The target is the ATP-dependent DNA helicase RecQ from Staphylococcus, in a sequence that may be only one domain of it. RecQ helicases use ATP to unwind DNA. The binder is an antibody Fv, with a heavy chain (HC) and a light chain (LC). Structures and outcomes here all come from computational prediction, not measurement, and may not reflect real binding.

Target: MILQLKKLLSNEVEVFTTPFKQKATEKVFINTVEGVDRVLFSQLVEVRKKLSDKLTIAPVSIFSDYTLEEFAKRKPASKQDMINIDGVGSYKLKHYCPAFLETIQNYKAKV

Starting Fv: VH: QVQLVQSGAELKKPGASVKLSCKASGYTFTKDHLSWVKQATGQGLEWIGEIPLKSLVTYYNEKFKGRATLTADKSTSTAYMELRSLRSEDSAVYFCARSNQEVPLDIWGTGTTVTVSS VL: DIQMTQSPSSLSASVGDRVTITCKASDHLFSSLAWYQQKPGQAPRLLISGASKLQTGVPSRFSGSGTGKDYTLTISSLQPEDFATYYCQQNVDVPDTFGGGTKVEIK

A model of the two together, with the target as the first chain:
């Protein structure tokens, strides 16, 4: 009983040896190794979806996943920080960035 | 090629509303934004708001939010601005102007004069 | 809101003169600045976008420069048709804001 529970509780270590375990470990590893905050990234993906639905355009037309990863990594606090990130031009800075800046600011205030 | 044809002059009393129109001629806007700009006599330019013609989700200058309403009818390629609770300081020429993601206000209408007098 | 301050408010010049108009913003514009020309009784005309990009059909005697908060419109050799009022506009923040204008008059 205890040995089976130990195996079950240590199942995350064995995830590296199967596609499911590898995917779960790779998600955690990617979040920590790349410096991308994957919790914040998920929130930014939700912001993008809300905007894309509201504006009736494709999500990638708001920002690419690459740009959202840079937001989650760098955690820009201002328009000045945002404009220096690849994929952010003056149009997107004006129309899209306020929602993402608010989300990042709120996220940073909770941690 | 693209022209913005604005509605005619308006004479209104304080407290009334006015609805101005701006029709795009020779072009169907699906990617453009339409902005509205106020210019009182002898004064500078003041941005009221813009409406993306695909989404119709408007952006307002807070100074006019609550009194101004921007709308558009895609089938007629016509944008509208309604200004409510008119005051004497609302007397001005009102322009519509086109922009997109690459170019700011590059095509302007000829303006509509609104006069608010007692 | 980003405040836009133009200088001078008016100037007198002769045909052939070099005219310089400045626009100062209360915050960084990241070159998201436009210049407009307006003659009496007419709508504004876009001259320059992105601080320095000359629009199609605008004479090459017009040029724009600047970064950050400080921007300049230059007319290298003033022509009779250039007597007008000039406005700068920021397009980086909502609401868009314009400078107070610079009236260029005949001396």

Numbering is sequential along each chain shown. The modelled site is mostly helical: Lys54, Leu55, Lys79, Gln80, Ile83 and Ser90 through Tyr96, plus the loop residues Thr56 and Ile57. It mixes positive charge (Lys54, Lys79, Lys94) with greasy patches (Leu55, Ile57, Ile83, Leu93) and the aromatic Tyr91. In the starting model, HC covers Leu55, Ile57, Tyr91 and His95, while LC covers Lys79, Gln80, Ile83 and Leu93. Acidic residues from both chains reach Lys94. This design is the first baseline.

## Variant 1: LC positions 30 and 32

The edits are serine in place of LC Phe30 and arginine in place of LC Ser32, both in CDR-L1. Phe30 lies against the target's Lys79, Gln80, Ile83 and Leu93; Ser32 only grazes Ser90. The modelled interface deteriorates, and the baseline stays. Neither new side chain is placed with confidence. Small, polar serine probably cannot replace the nonpolar surface of Phe30, though the pair does not show which edit matters more.

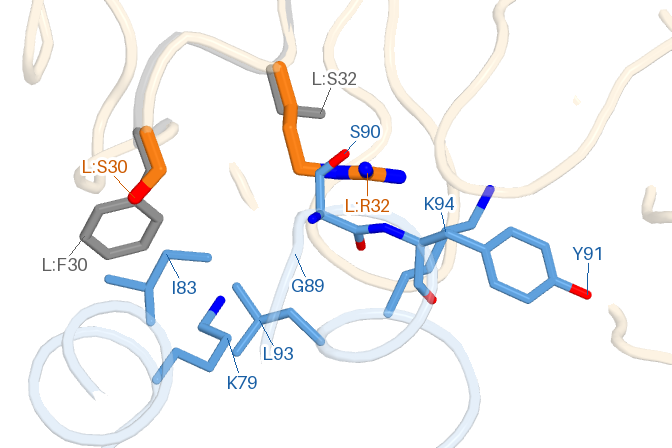
Serine in place of LC Phe30 and arginine in place of LC Ser32, laid onto the earlier pose near target Lys79, Ile83, Ser90 and Leu93; old side chains are gray, new ones orange and target residues blue. Only one of the repeated predictions is pictured each time, with dashes for its possible hydrogen bonds; the description keeps to bonds found in a majority of the models.

## Variant 2: HC position 55

The single edit is glycine in place of HC Ser55, in CDR-H2, where the serine sits against the target's Leu55. The modelled interaction gets weaker, so the baseline is kept. Gly55 has no reliable placement in the model. Glycine lacks a side chain to cover Leu55 and adds backbone flexibility, a likely reason for the loss in this loop.

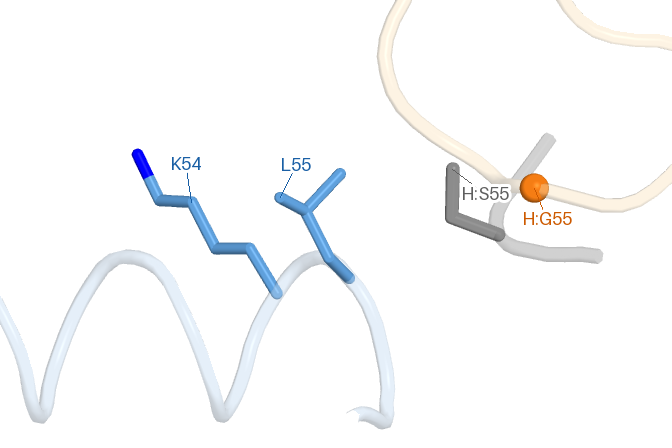
Glycine in place of HC Ser55, beside target Lys54 and Leu55.

## Variant 3: LC position 96

Here the edit is tryptophan in place of LC Asp96, in CDR-L3. The aspartate forms a salt bridge with the target's Lys94. The edit is predicted to diminish binding, and the baseline does not change. The model finds no dependable position for Trp96. Bulky, uncharged tryptophan cannot pair with the lysine's positive charge, which plausibly explains the drop.

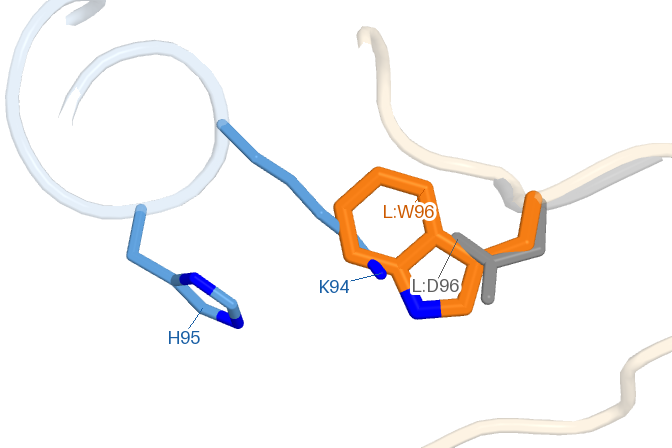
Tryptophan in place of LC Asp96, laid onto the earlier pose near target Lys94 and His95.

## Variant 4: LC positions 94 and 96

Threonine comes in place of both LC Val94 and LC Asp96. Val94 rests on the target's Lys94, and Asp96 forms a salt bridge with the same lysine. Again the modelled interface deteriorates, and the edits are dropped. Both threonines are left without a trustworthy pose. Losing the negative charge at 96 is a likely contributor, but the change at 94 cannot be separated from it.

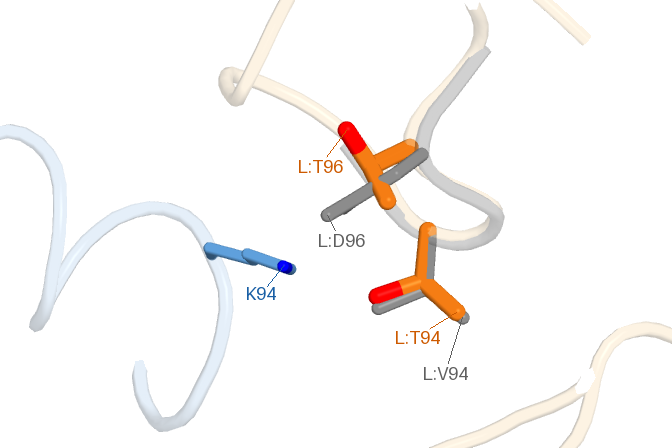
Threonine in place of LC Val94 and LC Asp96, laid onto the earlier pose near target Lys94.

## Variant 5: HC position 50 and LC position 32

The edits are lysine in place of HC Glu50, in CDR-H2, and tyrosine in place of LC Ser32. Glu50 makes a salt bridge with the target's Lys94 and a hydrogen bond to His95; Ser32 has only slight contact with Ser90. Binding is predicted to weaken, and the baseline stands. Neither replacement settles into a clear position. Lysine at 50 would put positive charge near Lys94, a probable source of repulsion, though Tyr32 may also contribute.

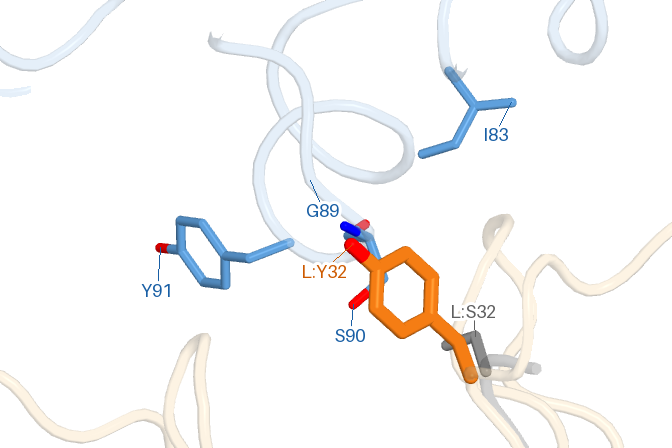
Tyrosine in place of LC Ser32, laid onto the earlier pose near target Ile83, Ser90 and Tyr91.

## Variant 6: HC position 55, LC positions 30 and 31

Three edits come together: alanine in place of HC Ser55, leucine in place of LC Phe30 and glycine in place of LC Ser31. Ser55 touches the target's Leu55, Phe30 covers Lys79, Gln80, Ile83 and Leu93, and Ser31 has no lasting contact. The modelled interface is essentially unchanged, and the edits are not carried forward. Ala55 still meets Leu55, while Leu30 keeps Lys79 and Gln80 but not Ile83 or Leu93. The nonpolar character retained at both sites may explain why so little changes.

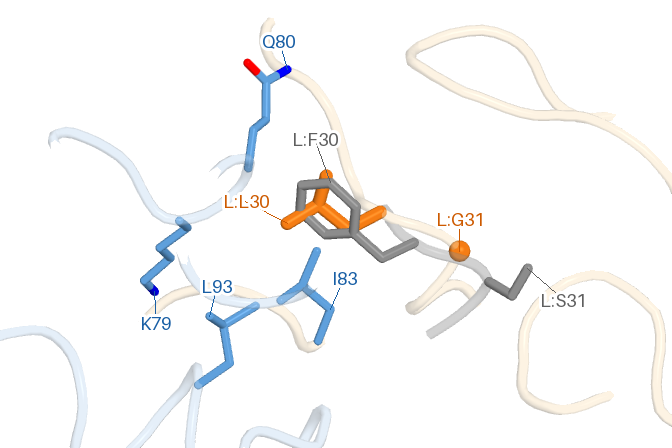
Leucine in place of LC Phe30 and glycine in place of LC Ser31, near target Lys79, Gln80, Ile83 and Leu93.

## Variant 7: HC position 52

The edit is leucine in place of HC Pro52, in CDR-H2. The proline has no steady contact with the target. This single edit is predicted to boost binding, and the variant becomes the new baseline. Leu52 makes light contact with the target's Leu55 and His95, while neighbouring HC Lys54 loses its contact with Ile57. More nonpolar surface near Leu55 is a reasonable explanation, although the new contacts are modest.

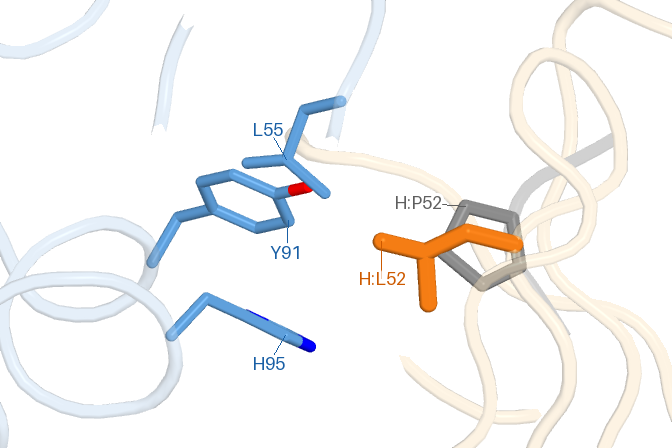
Leucine in place of HC Pro52, near target Leu55, Tyr91 and His95.

## Variant 8: LC positions 30, 91 and 96

The edits are tyrosine in place of LC Phe30, threonine in place of LC Asn91 and glutamine in place of LC Asp96. Phe30 covers the Lys79, Gln80, Ile83 and Leu93 patch; Asn91 hydrogen-bonds to the target's Lys94, and Asp96 forms a salt bridge with it. The modelled interaction becomes much weaker, and the baseline remains. None of the three new side chains is confidently placed. Glutamine is neutral, so the lost charge pairing with Lys94 is a likely part of the cause, but the edits are not isolated.

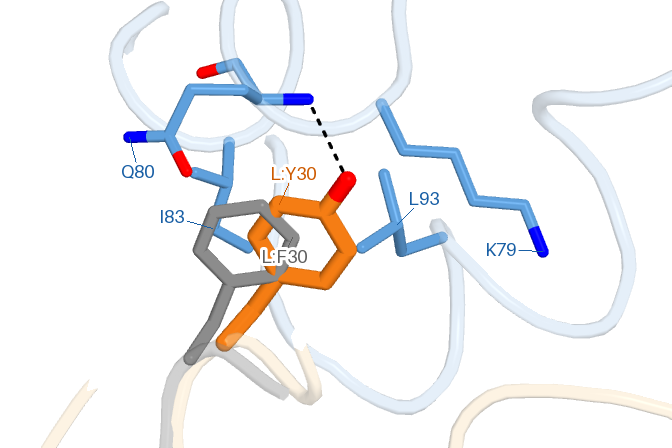
Tyrosine in place of LC Phe30, near target Lys79, Gln80, Ile83 and Leu93.

## Variant 9: HC positions 33 and 54, LC position 91

This variant has aspartate in place of HC His33, proline in place of HC Lys54 and glutamate in place of LC Asn91. His33 hydrogen-bonds to the target's Tyr91 and lies against it; the Lys54 side chain hydrogen-bonds to the backbone of Thr56; Asn91 hydrogen-bonds to Lys94. Predicted binding hardly moves, and the edits are set aside. Asp33 keeps both contacts with Tyr91, but Pro54 and Glu91 touch their surroundings only lightly. HC Leu52 now rests on His95 and LC Ser32 hydrogen-bonds to Ser90, while LC Val92 leaves Leu93. These gains and losses may roughly cancel.

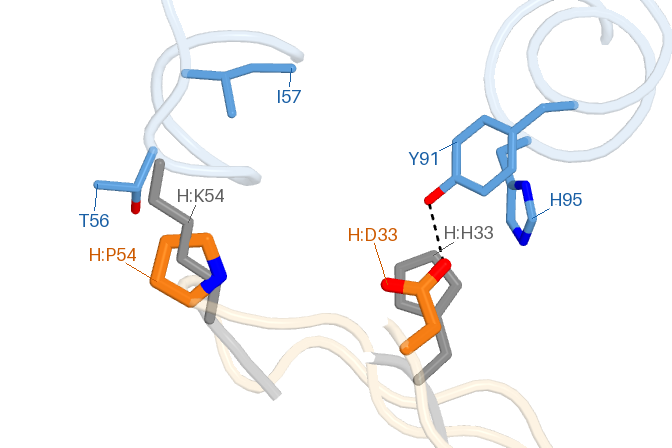
Aspartate in place of HC His33 and proline in place of HC Lys54, near target Thr56, Ile57, Tyr91 and His95.

## Variant 10: HC position 101

The edit is arginine in place of HC Gln101, in CDR-H3, where the glutamine lies against the target's Tyr91. The modelled interface holds about level, and the baseline is unchanged. Arg101 keeps the Tyr91 contact and adds a hydrogen bond to Tyr96. The longer, polar side chain plausibly allows that reach, but the contacts do not explain why the extra bond brings no clear gain.

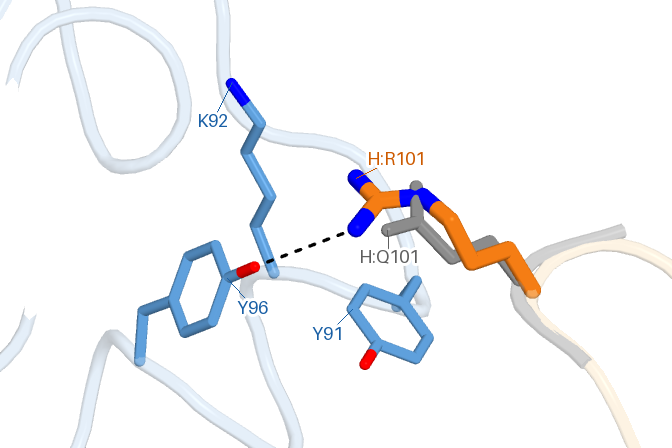
Arginine in place of HC Gln101, near target Tyr91, Lys92 and Tyr96.

## Variant 11: HC positions 33, 100 and 101

Arginine in place of HC Gln101 returns, now with aspartate in place of HC His33 and threonine in place of HC Asn100. His33 and Gln101 both contact the target's Tyr91, which Asn100 only brushes. The modelled interaction gets stronger, and all three edits enter the baseline. Asp33 retains its hydrogen bond to Tyr91, Arg101 contacts Tyr91 and Tyr96, and Thr100 has no steady contact. HC Leu52 also settles on His95, and HC Lys54 on Ile57. Better support from these CDR-H2 neighbours may account for the gain; since arginine alone changes little, the credit belongs to the combination.

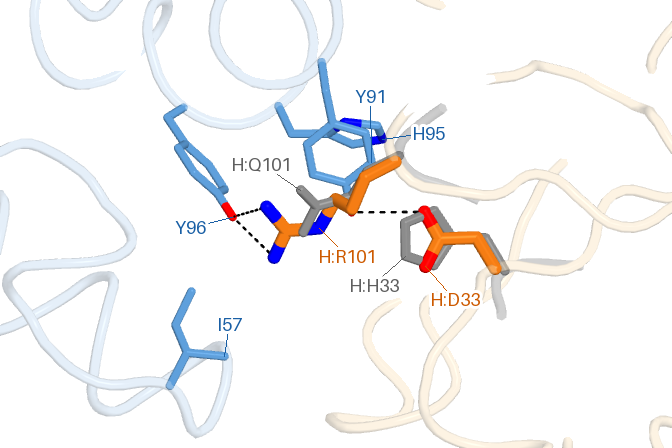
Arginine in place of HC Gln101 and aspartate in place of HC His33, near target Ile57, Tyr91, His95 and Tyr96.

## Variant 12: HC positions 55 and 101, LC position 32

The edits are glutamine in place of HC Ser55, isoleucine in place of HC Arg101 and threonine in place of LC Ser32. Ser55 meets the target's Leu55, Arg101 contacts Tyr91 and Tyr96, and Ser32 grazes Ser90. The modelled interface deteriorates sharply, and the baseline stays. The binder takes a different pose: Ile101 moves onto Lys79, Gln80, Ile83 and Leu93, Gln55 onto Ser90, and Thr32 lightly onto Pro98. Nonpolar isoleucine may favor that greasy patch, but the shift prevents blaming any one edit.

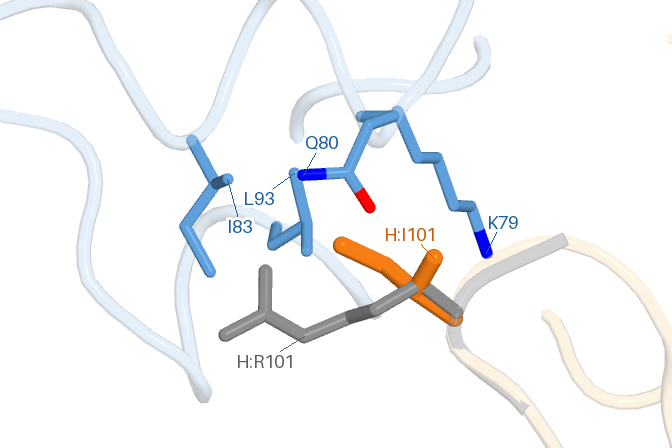
Isoleucine in place of HC Arg101, with the old binder laid onto the new pose near target Lys79, Gln80, Ile83 and Leu93.

## Variant 13: LC positions 30, 91 and 93

Isoleucine comes in place of LC Phe30 and LC Asp93, and serine in place of LC Asn91. Phe30 covers the Lys79, Gln80, Ile83 and Leu93 patch, Asn91 now has only marginal contact with the target's Lys94, and Asp93 forms a salt bridge with Lys79. The predicted interaction stays much the same, so nothing is carried forward. Ile30 meets Ile83 and Ser90, Ser91 hydrogen-bonds to Lys94, and Ile93 touches Lys79 without a charge pair. The HC Tyr59 side chain gains a hydrogen bond to the backbone of His95. New polar contacts may offset the lost salt bridge.

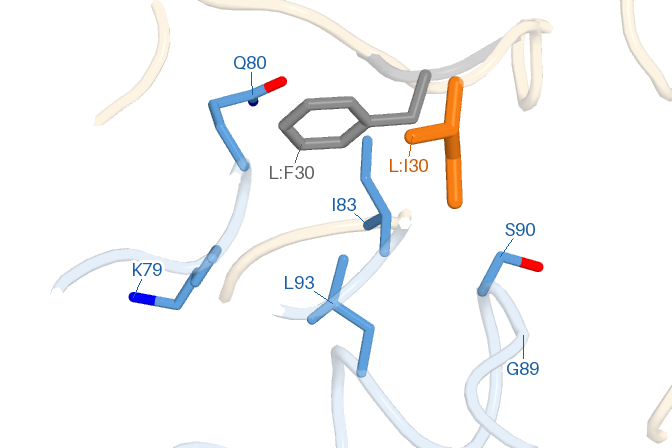
Isoleucine in place of LC Phe30, near target Lys79, Gln80, Ile83, Ser90 and Leu93.

## Variant 14: LC positions 30 and 32

The edits are valine in place of both LC Phe30 and LC Ser32. Phe30 spans the target's Lys79, Gln80, Ile83 and Leu93, while Ser32 has slight contact with Ser90. The pair is predicted to boost binding, and both valines join the baseline. Val30 keeps Gln80 and Ile83, and Val32 now sits firmly against Ser90. HC Lys54 loses its contacts with Thr56. Two compact, nonpolar side chains probably suit this surface, though their effects are not separated.

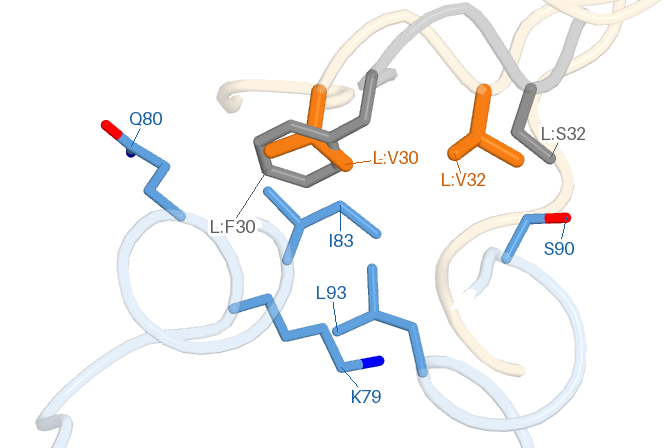
Valine in place of LC Phe30 and LC Ser32, near target Lys79, Gln80, Ile83, Ser90 and Leu93.

## Variant 15: HC positions 54 and 55, LC position 93

The edits are proline in place of HC Lys54, glycine in place of HC Ser55 and glutamine in place of LC Asp93. Lys54 touches the target's Ile57, Ser55 touches Leu55, and Asp93 forms a salt bridge with Lys79. The modelled interface improves, and the variant becomes the baseline. Pro54 covers Thr56 and Ile57, Gly55 makes a backbone-to-backbone hydrogen bond with Leu55, and HC Leu52 also reaches Leu55. Gln93 has only light contact, but LC Asp27 takes over the salt bridge with Lys79. This replacement charge pair may help offset the loss at 93; the edits' separate effects remain unknown.

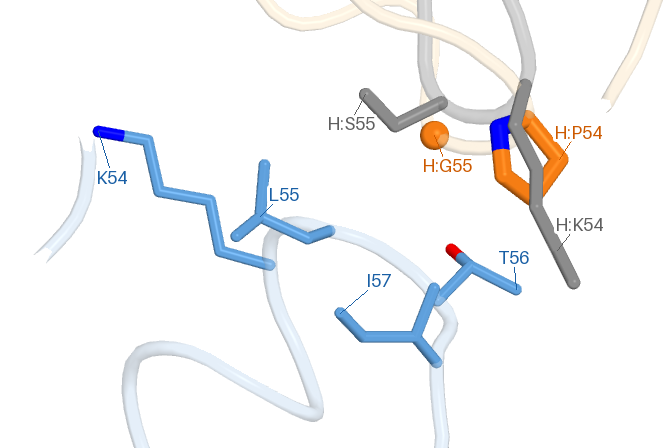
Proline in place of HC Lys54 and glycine in place of HC Ser55, near target Lys54, Leu55, Thr56 and Ile57.

## The overall best

Variant 15 is the best design overall, with modelled binding much stronger than the start.

Final Fv: VH: QVQLVQSGAELKKPGASVKLSCKASGYTFTKDDLSWVKQATGQGLEWIGEILLPGLVTYYNEKFKGRATLTADKSTSTAYMELRSLRSEDSAVYFCARSTREVPLDIWGTGTTVTVSS VL: DIQMTQSPSSLSASVGDRVTITCKASDHLVSVLAWYQQKPGQAPRLLISGASKLQTGVPSRFSGSGTGKDYTLTISSLQPEDFATYYCQQNVQVPDTFGGGTKVEIK

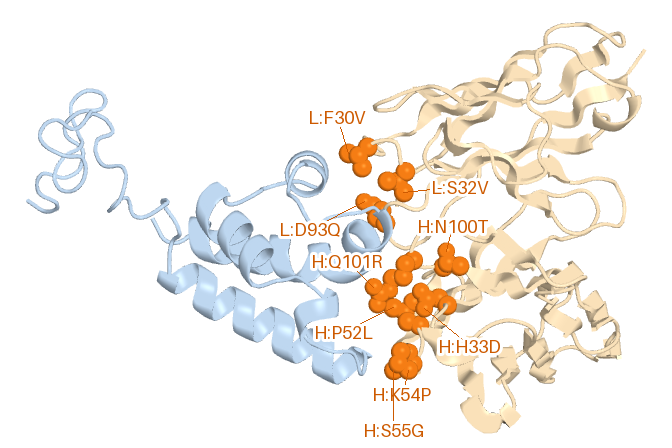
The whole final complex, with the target in pale blue, the binder in pale orange and the side chains that differ from the start as orange spheres.

## What this target wants from a binder

The predictions favor negative charge facing the target's lysines. HC Glu50 and LC Asp96 pair with Lys94; every replacement tried at either position accompanies a loss, and tryptophan at LC 96 does so alone. Lys79 also attracts an acid, but LC Asp27 can serve when LC 93 is neutral.

Around Leu55 and Ile57, the predictions favor compact, nonpolar contact from CDR-H2. Leucine at HC 52 helps by itself. Glycine at HC 55 hurts alone, yet appears in a gain alongside Pro54, so its value seems to depend on context.

At LC 30, moderate nonpolar side chains hold up: leucine and isoleucine roughly maintain binding, and valine features in a gain with Val32. Serine and tyrosine there accompany losses. At LC 32, valine is favored over arginine, tyrosine or threonine, although always in combinations.

Near Tyr91, aspartate at HC 33 and arginine at HC 101 are compatible with a strong interface, but neither is shown to improve it alone. The main things to avoid are positive charge facing Lys94, loss of the acid at LC 96, and poorly matched side chains on the Ile83 and Leu93 patch.